# Redesigning a minibinder for an NLI interacting factor-like phosphatase

The target was an NLI interacting factor-like phosphatase from the Terrabacteria group, possibly a single domain of it.

Target sequence: MKAGEILAFIDLSDSAGTRKIMIFTEGTILKPKSWFLQYHFRSYLPIGDAVKKILNWQQQGMDIVYCTSRRGQQARVIADLLFIYRFPGSRLYFREHTQKYHHLVENIHPEILIEDDCKSIGGNWQMCITNVDPLLKKEIHSIVVEEFKGIDQLPASVEELAAF

Starting binder sequence: DDDDEDDEELEEELEEFFASLNELAVDIVADLVEDGEDEEEAGEEIFEIVKSAENILKRQGLLNKKSEERLKQVYRQALALFRRRRQ

All structures and outcomes here were predicted by computation, and none was measured in an assay.

Round 1. F17L/A53L replaced binder Phe17, which lay against the target's Trp35, Phe36 and Tyr39, and Ala53, which touched Tyr39 and hydrogen-bonded to it through its backbone. Predicted affinity decreased sharply, so the starting sequence remained the working design. The variant could not be placed reliably on the target. Losing an aromatic ring or crowding Tyr39 could have been responsible.

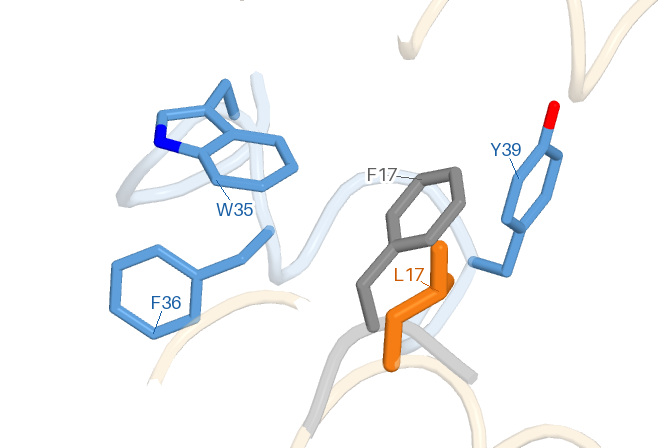
F17L overlaid on the earlier pose beside target Trp35, Phe36 and Tyr39, with the old side chain gray, the new one orange and target residues blue. Throughout, dashed lines are the polar contacts of just the one model drawn; the description keeps to bonds found in a majority of the models.

Round 2. F17V/I28Q/D31Q/I56L revisited Phe17 and replaced Ile56, which rested on target Gln38 and Tyr39. Binder Ile28 had no lasting contact, and Asp31 only grazed target residues 71–74. Computed binding was essentially unchanged, and the working design stayed. Val17 kept Trp35 and Phe36 but lost Tyr39, while Leu56 added Trp35, perhaps compensating for the smaller side chain at 17.

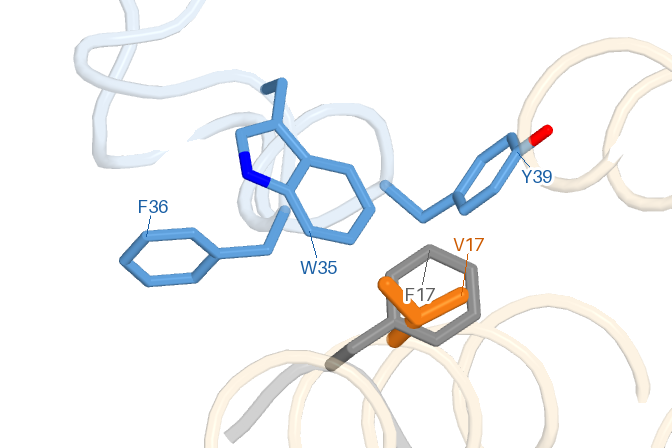
F17V with target Trp35, Phe36 and Tyr39.

Round 3. E13N/E41D/Q60S shortened binder Glu13, which lay on target Phe36, Glu41, which brushed His97, and Gln60, which lay on Trp35. The set was predicted to impair binding severely and was dropped. Asn13 and Leu14 gained contact with Trp35, but Asp41 and Ser60 held no steady contact. Serine may have been too short to cover the tryptophan ring.

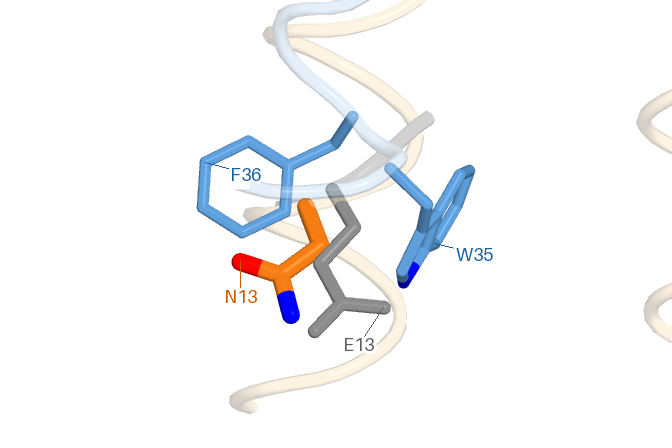
E13N with target Trp35 and Phe36.

Round 4. D27E/E37R/R59A changed binder Glu37, which hydrogen-bonded to target His97, along with Asp27 and Arg59, which skimmed Gln74 and Ser120, respectively. Predicted affinity held about level, and the replacements were not kept. Glu27 formed a salt bridge with target Arg70, but Arg37 sat near the like-charged Lys100, and binder Ser52 lost its hydrogen bond to Tyr39. Gains and losses may have cancelled.

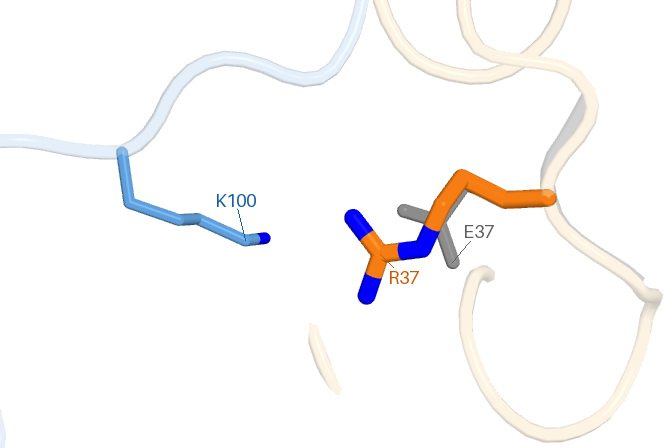
E37R near target Lys100, with the old binder overlaid on the new pose.

Round 5. In D2L/S20N/D35E/N55H, only binder Ser20 had steadily touched the target, at Tyr39 and His40. The set was predicted to improve binding and became the working design. Asn20 kept those contacts and hydrogen-bonded to the backbone of target Phe36, while His55 reached Ile121. Binder Glu45 also paired with Arg71, and Arg59 settled against Ser120. The broader interface probably outweighed placing Glu35 near the target's negative Glu96, though no replacement was tested alone.

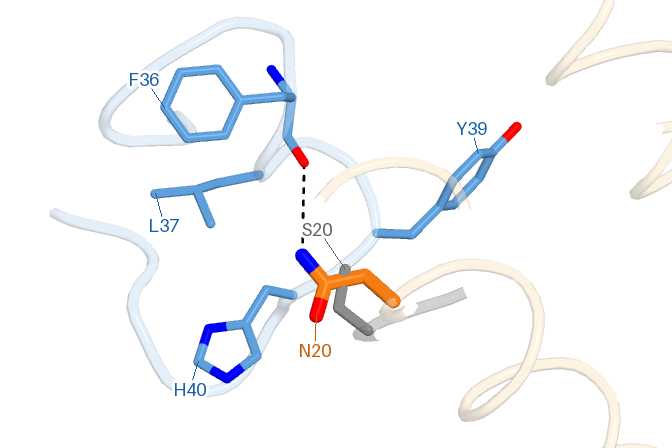
S20N with target Phe36, Leu37, Tyr39 and His40.

Round 6. E13M/Q60F put hydrophobic side chains in place of binder Glu13, which now hydrogen-bonded to target Trp35 and touched it and Phe36, and Gln60, also on Trp35. Computed binding went down, and the pair was set aside. Both new residues still met the rings, but methionine gave up the hydrogen bond, and Asn20 lost its bond to Phe36. Extra hydrophobicity apparently did not repay those losses.

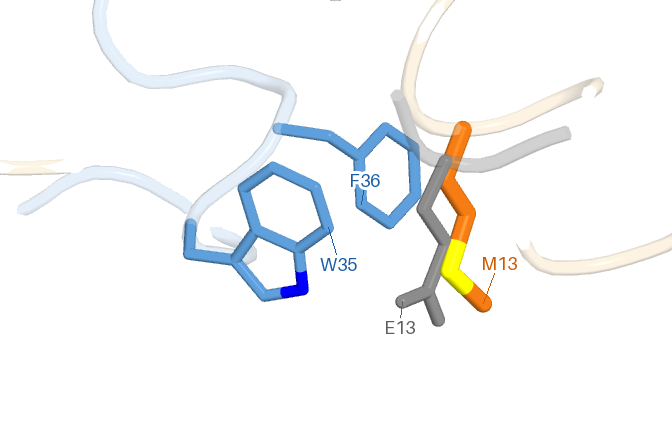
E13M with target Trp35 and Phe36.

Round 7. L14W/E35D/E45A/A53V altered binder Leu14, at the edge of target Trp35, Glu35, near Glu96, Glu45, paired with Arg71, and Ala53, against Tyr39. The combination was predicted to destabilize the complex greatly and was discarded. The binder shifted, and the Glu45 salt bridge and the hydrogen bonds of Ala53 and Asn20 disappeared. New salt bridges, from Asp35 to target Lys100 and Asp31 to Arg71, seemingly could not offset the disturbance around Tyr39.

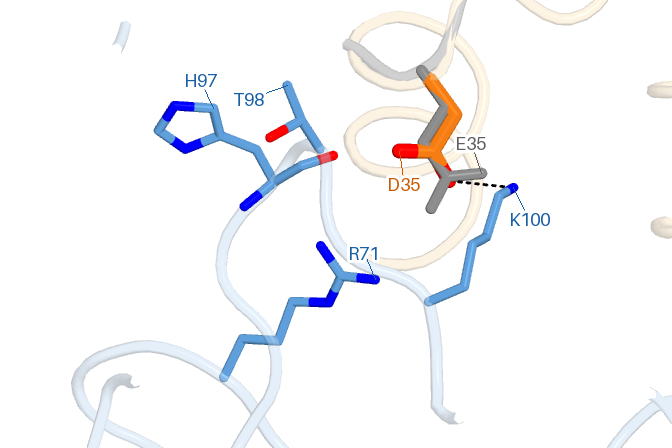
E35D with target Arg71, His97, Thr98 and Lys100, the old binder overlaid on the new pose.

Round 8. S52N/Q60F/R76D replaced binder Ser52, on target Ile121, Gln60, on Trp35, and Arg76, away from the interface. Predicted affinity fell steeply, leaving the working design in place. Asn52 and Phe60 kept the same partners, and binder Arg59 left Ser120, which hardly explained so large a drop. Phe60 had now appeared in two unfavorable sets, but never alone.

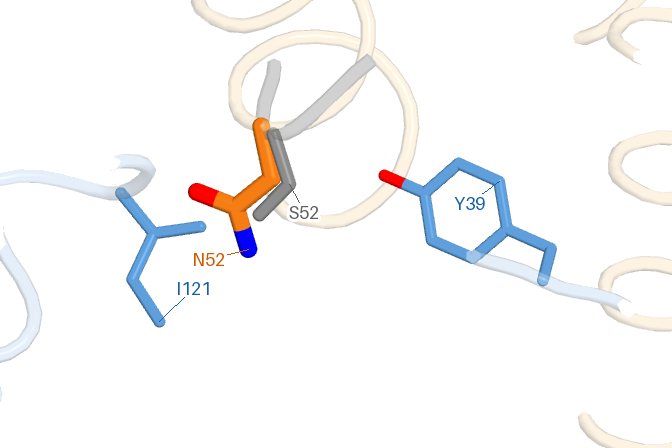
S52N with target Tyr39 and Ile121.

Round 9. E16D/N20R/E34D changed binder Glu16, which lay on target Phe36 and Leu37, Asn20, which bonded to Phe36 and touched Tyr39 and His40, and Glu34, which had no steady partner. Computed binding went far down, and none was retained. The binder adopted a different pose, with Asp16 out of contact and Arg20 touching only Phe36. Arginine may have been too long for the niche asparagine had occupied.

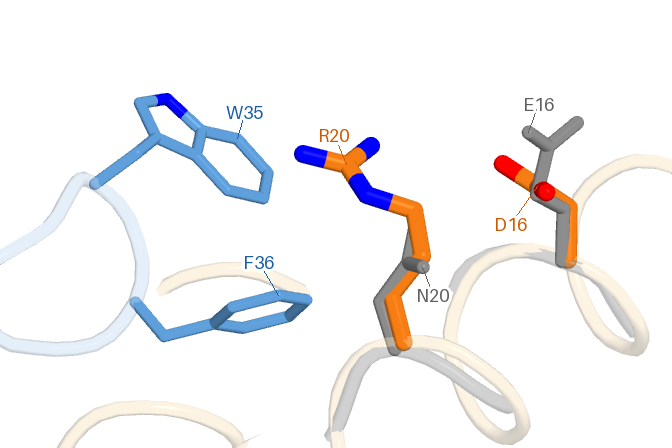
N20R and E16D with target Trp35 and Phe36, the old binder overlaid on the new pose.

Round 10. D31N/E41K/S52G/A53V replaced binder Asp31 and Glu41, in glancing contact with the target's Arg71 region and His97, respectively, plus Ser52 on Ile121 and Ala53 on Tyr39. A large decrease in affinity was predicted, and the working design stood. Gly52 scarcely reached the target, and the hydrogen bonds at binder positions 20 and 53 were again lost. Glycine tends to loosen helices, and valine may have crowded Tyr39.

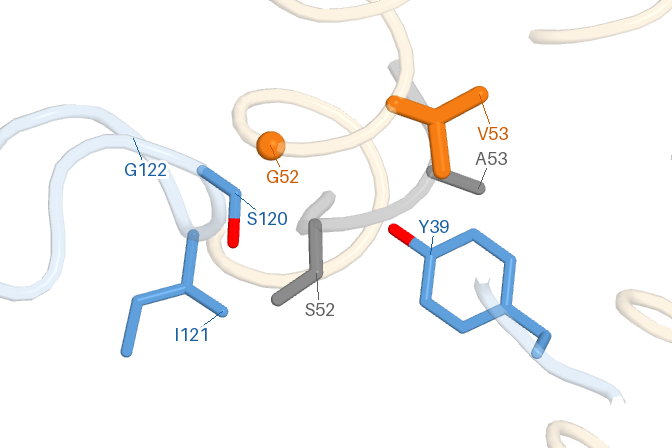
S52G and A53V with target Tyr39, Ser120, Ile121 and Gly122.

Round 11. L32M/I49E/S52R changed binder Leu32, which had no steady contact, Ile49, which grazed target Tyr39, and Ser52, on Ile121. The trio was predicted to stabilize the complex and was carried forward. Glu49 lay against Tyr39, hydrogen-bonded to it and formed a salt bridge with target Arg70. Arg52 stretched along Ile121 to hydrogen-bond with Gln126. It also approached the target's positive Arg70 and Arg95, a repulsion that Glu49, one helical turn away, may have softened.

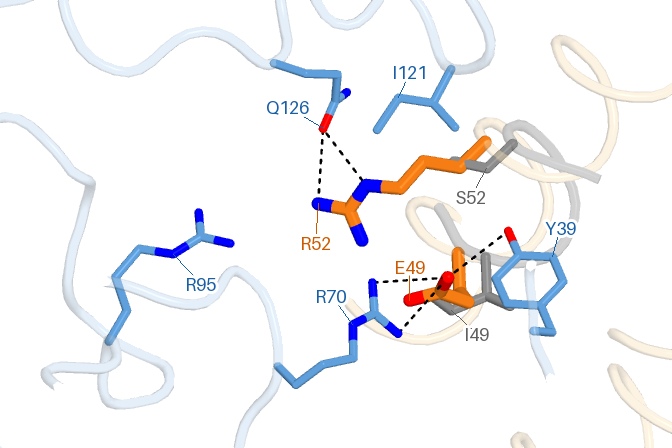
S52R and I49E with target Tyr39, Arg70, Arg95, Ile121 and Gln126.

Round 12. F17A/R52E removed the binder ring that met target Trp35, Phe36 and Tyr39, and reversed the charge of Arg52, which touched Ile121 and Gln126. The pair was predicted to impair binding heavily and was rejected. Glu52 gained a salt bridge with Arg70 but lost Gln126, while Ala17 lost Tyr39 and binder Glu49 loosened its hold on that ring. Better charge matching apparently could not make up for the lost contacts.

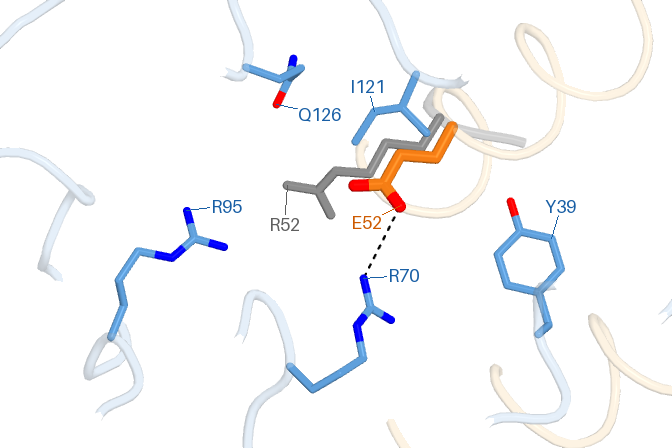
R52E with target Tyr39, Arg70, Arg95, Ile121 and Gln126.

Round 13. E16D/R52L/A53L/H55F replaced binder Glu16, on target Phe36 and Leu37, Arg52, on Ile121 and Gln126, Ala53, on Tyr39, and His55, on Ile121 and Gly122. Predicted affinity decreased greatly, and the working design was kept. The new residues lost Leu37, Gln126 and Gly122. Leu52 and Leu53 both touched Tyr39, while binder Phe17, Asn20 and Leu21 all left it, suggesting that bulk on the second helix had pushed the first away from the ring.

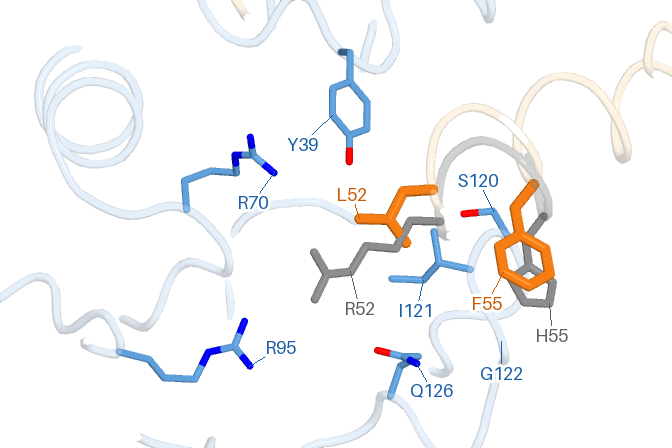
R52L and H55F with target Tyr39, Arg70, Arg95, Ser120, Ile121, Gly122 and Gln126.

Round 14. L24Y/Q60W enlarged binder Leu24, which touched target Tyr39, Phe41 and Gln74, and Gln60, on Trp35. Computed binding hardly moved, and the pair was not adopted. Both aromatic residues kept the old partners, and Tyr24 added a hydrogen bond to target Arg70. Binder Glu49, however, lost part of its contact with Tyr39, so the variant may simply have traded one interaction for another.

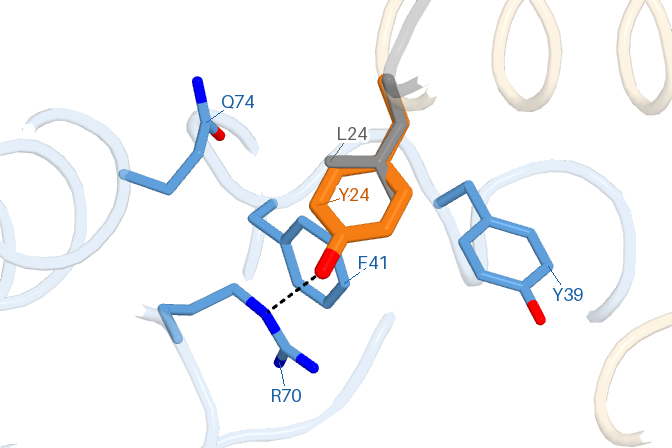
L24Y with target Tyr39, Phe41, Arg70 and Gln74.

Round 15. F17R/N20I/L24W changed binder Phe17, Asn20 and Leu24, which lined one face of the first helix and all touched target Tyr39. They were predicted to destabilize the complex severely and were discarded. No dependable bound structure emerged. Plausible causes included a charge among the target's aromatic rings, the loss of asparagine's hydrogen-bonding amide and the bulk of tryptophan.

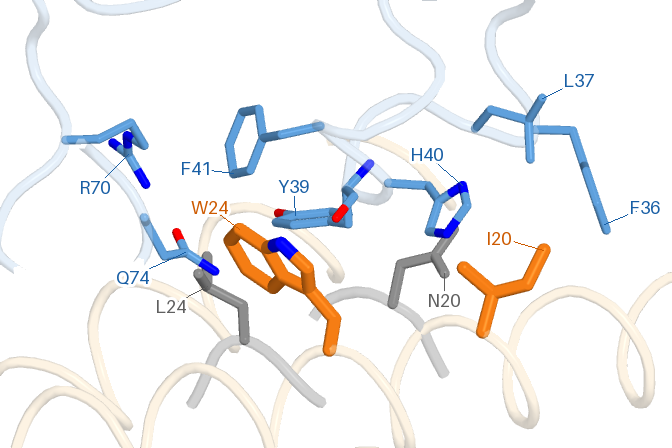
L24W and N20I with target Phe36, Leu37, Tyr39, His40, Phe41, Arg70 and Gln74.

Round 16. E16V/L24A shrank binder Glu16, on target Phe36 and Leu37, and Leu24, on Tyr39, Phe41 and Gln74. Predicted affinity increased, making this the working design. Val16 kept Phe36, while Ala24 kept Tyr39 and hydrogen-bonded to Gln74 through its backbone. Valine offered the phenyl ring an uncharged surface, and alanine may have let the helix sit closer. These were tentative explanations, since the Leu37 and Phe41 contacts and hydrogen bonds from binder Asp27 and Asp31 were lost.

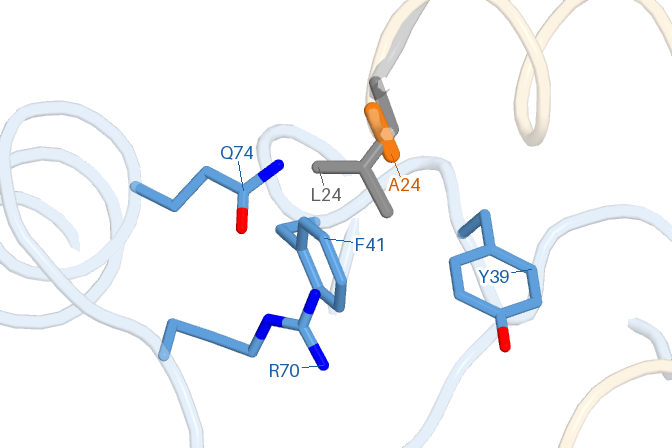
L24A with target Tyr39, Phe41, Arg70 and Gln74.

Round 17. A24L/I28P restored leucine where binder Ala24 had met target Tyr39 and Gln74, and replaced Ile28, which lightly touched Arg70 and Gln74. Computed binding went down, so the working design stayed. Leu24 touched both of alanine's partners but lacked the backbone hydrogen bond. Proline cannot donate a helical hydrogen bond and may have distorted the first helix, so the decline could not be assigned to leucine alone.

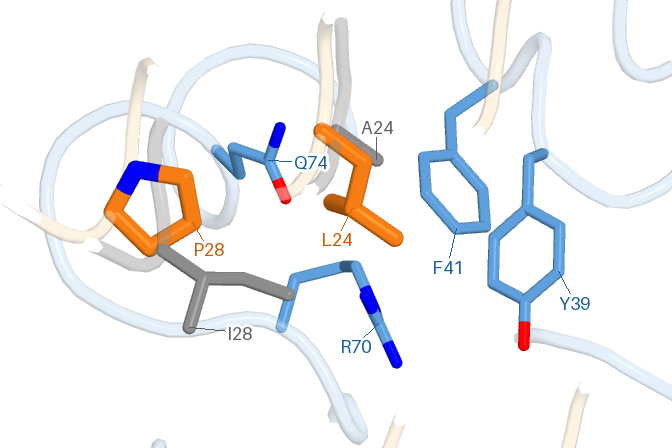
A24L and I28P with target Tyr39, Phe41, Arg70 and Gln74.

Round 18. L21I/E48S/E49Q/L57E changed binder Leu21, on target Tyr39, Glu48, at the fringe of Gln126, Glu49, bonded to Tyr39 and Arg70, and Leu57, on Trp35. The set was predicted to impair binding drastically and was dropped. The variant had no reliable placement on the target. Glutamine could not have kept the salt bridge, and Glu57 put a charge in a hydrophobic contact; either may have contributed.

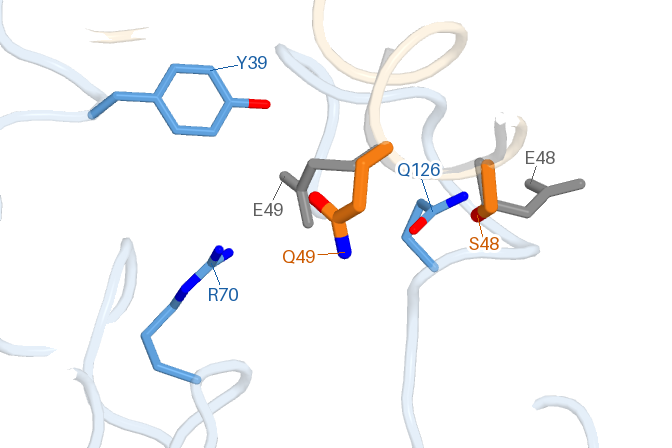
E49Q and E48S overlaid on the earlier pose, with target Tyr39, Arg70 and Gln126.

The best design overall came from round 16 and carried D2L/E16V/S20N/L24A/L32M/D35E/I49E/S52R/N55H. Its interface was modelled with confidence, and its predicted binding was far better than that of the starting design.

Final binder sequence: DLDDEDDEELEEELEVFFANLNEAAVDIVADMVEEGEDEEEAGEEIFEEVKRAEHILKRQGLLNKKSEERLKQVYRQALALFRRRRQ

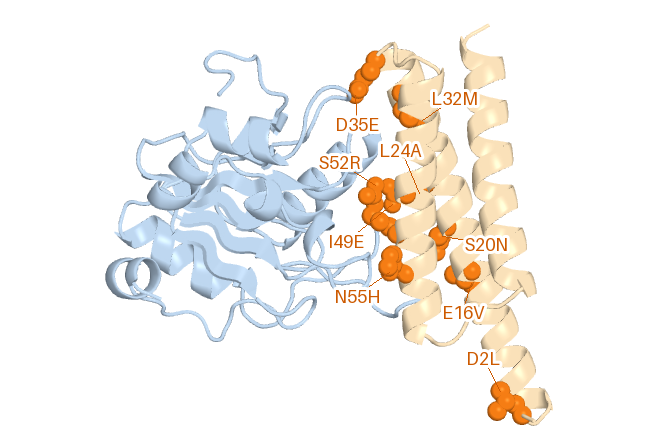
The whole final complex, with the target pale blue, the binder pale orange and side chains that differ from the start as orange spheres.

The predictions favored a binder that closely surrounded the target's aromatic loop of Trp35, Phe36 and Tyr39. Binder Phe17 spanned these rings, with Glu13 and Val16 on Phe36, and Leu57, Gln60 and Leu62 on Trp35. Around Tyr39, they favored hydrophobic Leu21, compact polar Asn20, and small alanines at 24 and 53. Beyond that core, they favored acidic side chains at binder positions 45 and 49 for target Arg71 and Arg70, a long hydrogen-bond donor at 52 to reach Gln126, and His55, Ile56 and Arg59 along target residues 119–122.

Because replacements always came in groups, the cautions were also inferences. The predictions argued against anything larger than alanine at binder position 53, alanine or a charge at 17, aspartate at 16, a charge at 57, and glycine or proline within the contacting helices. Larger aromatics at 24 and 60 brought no predicted gain, and new salt bridges did not rescue variants that had loosened their hold on the target's Tyr39.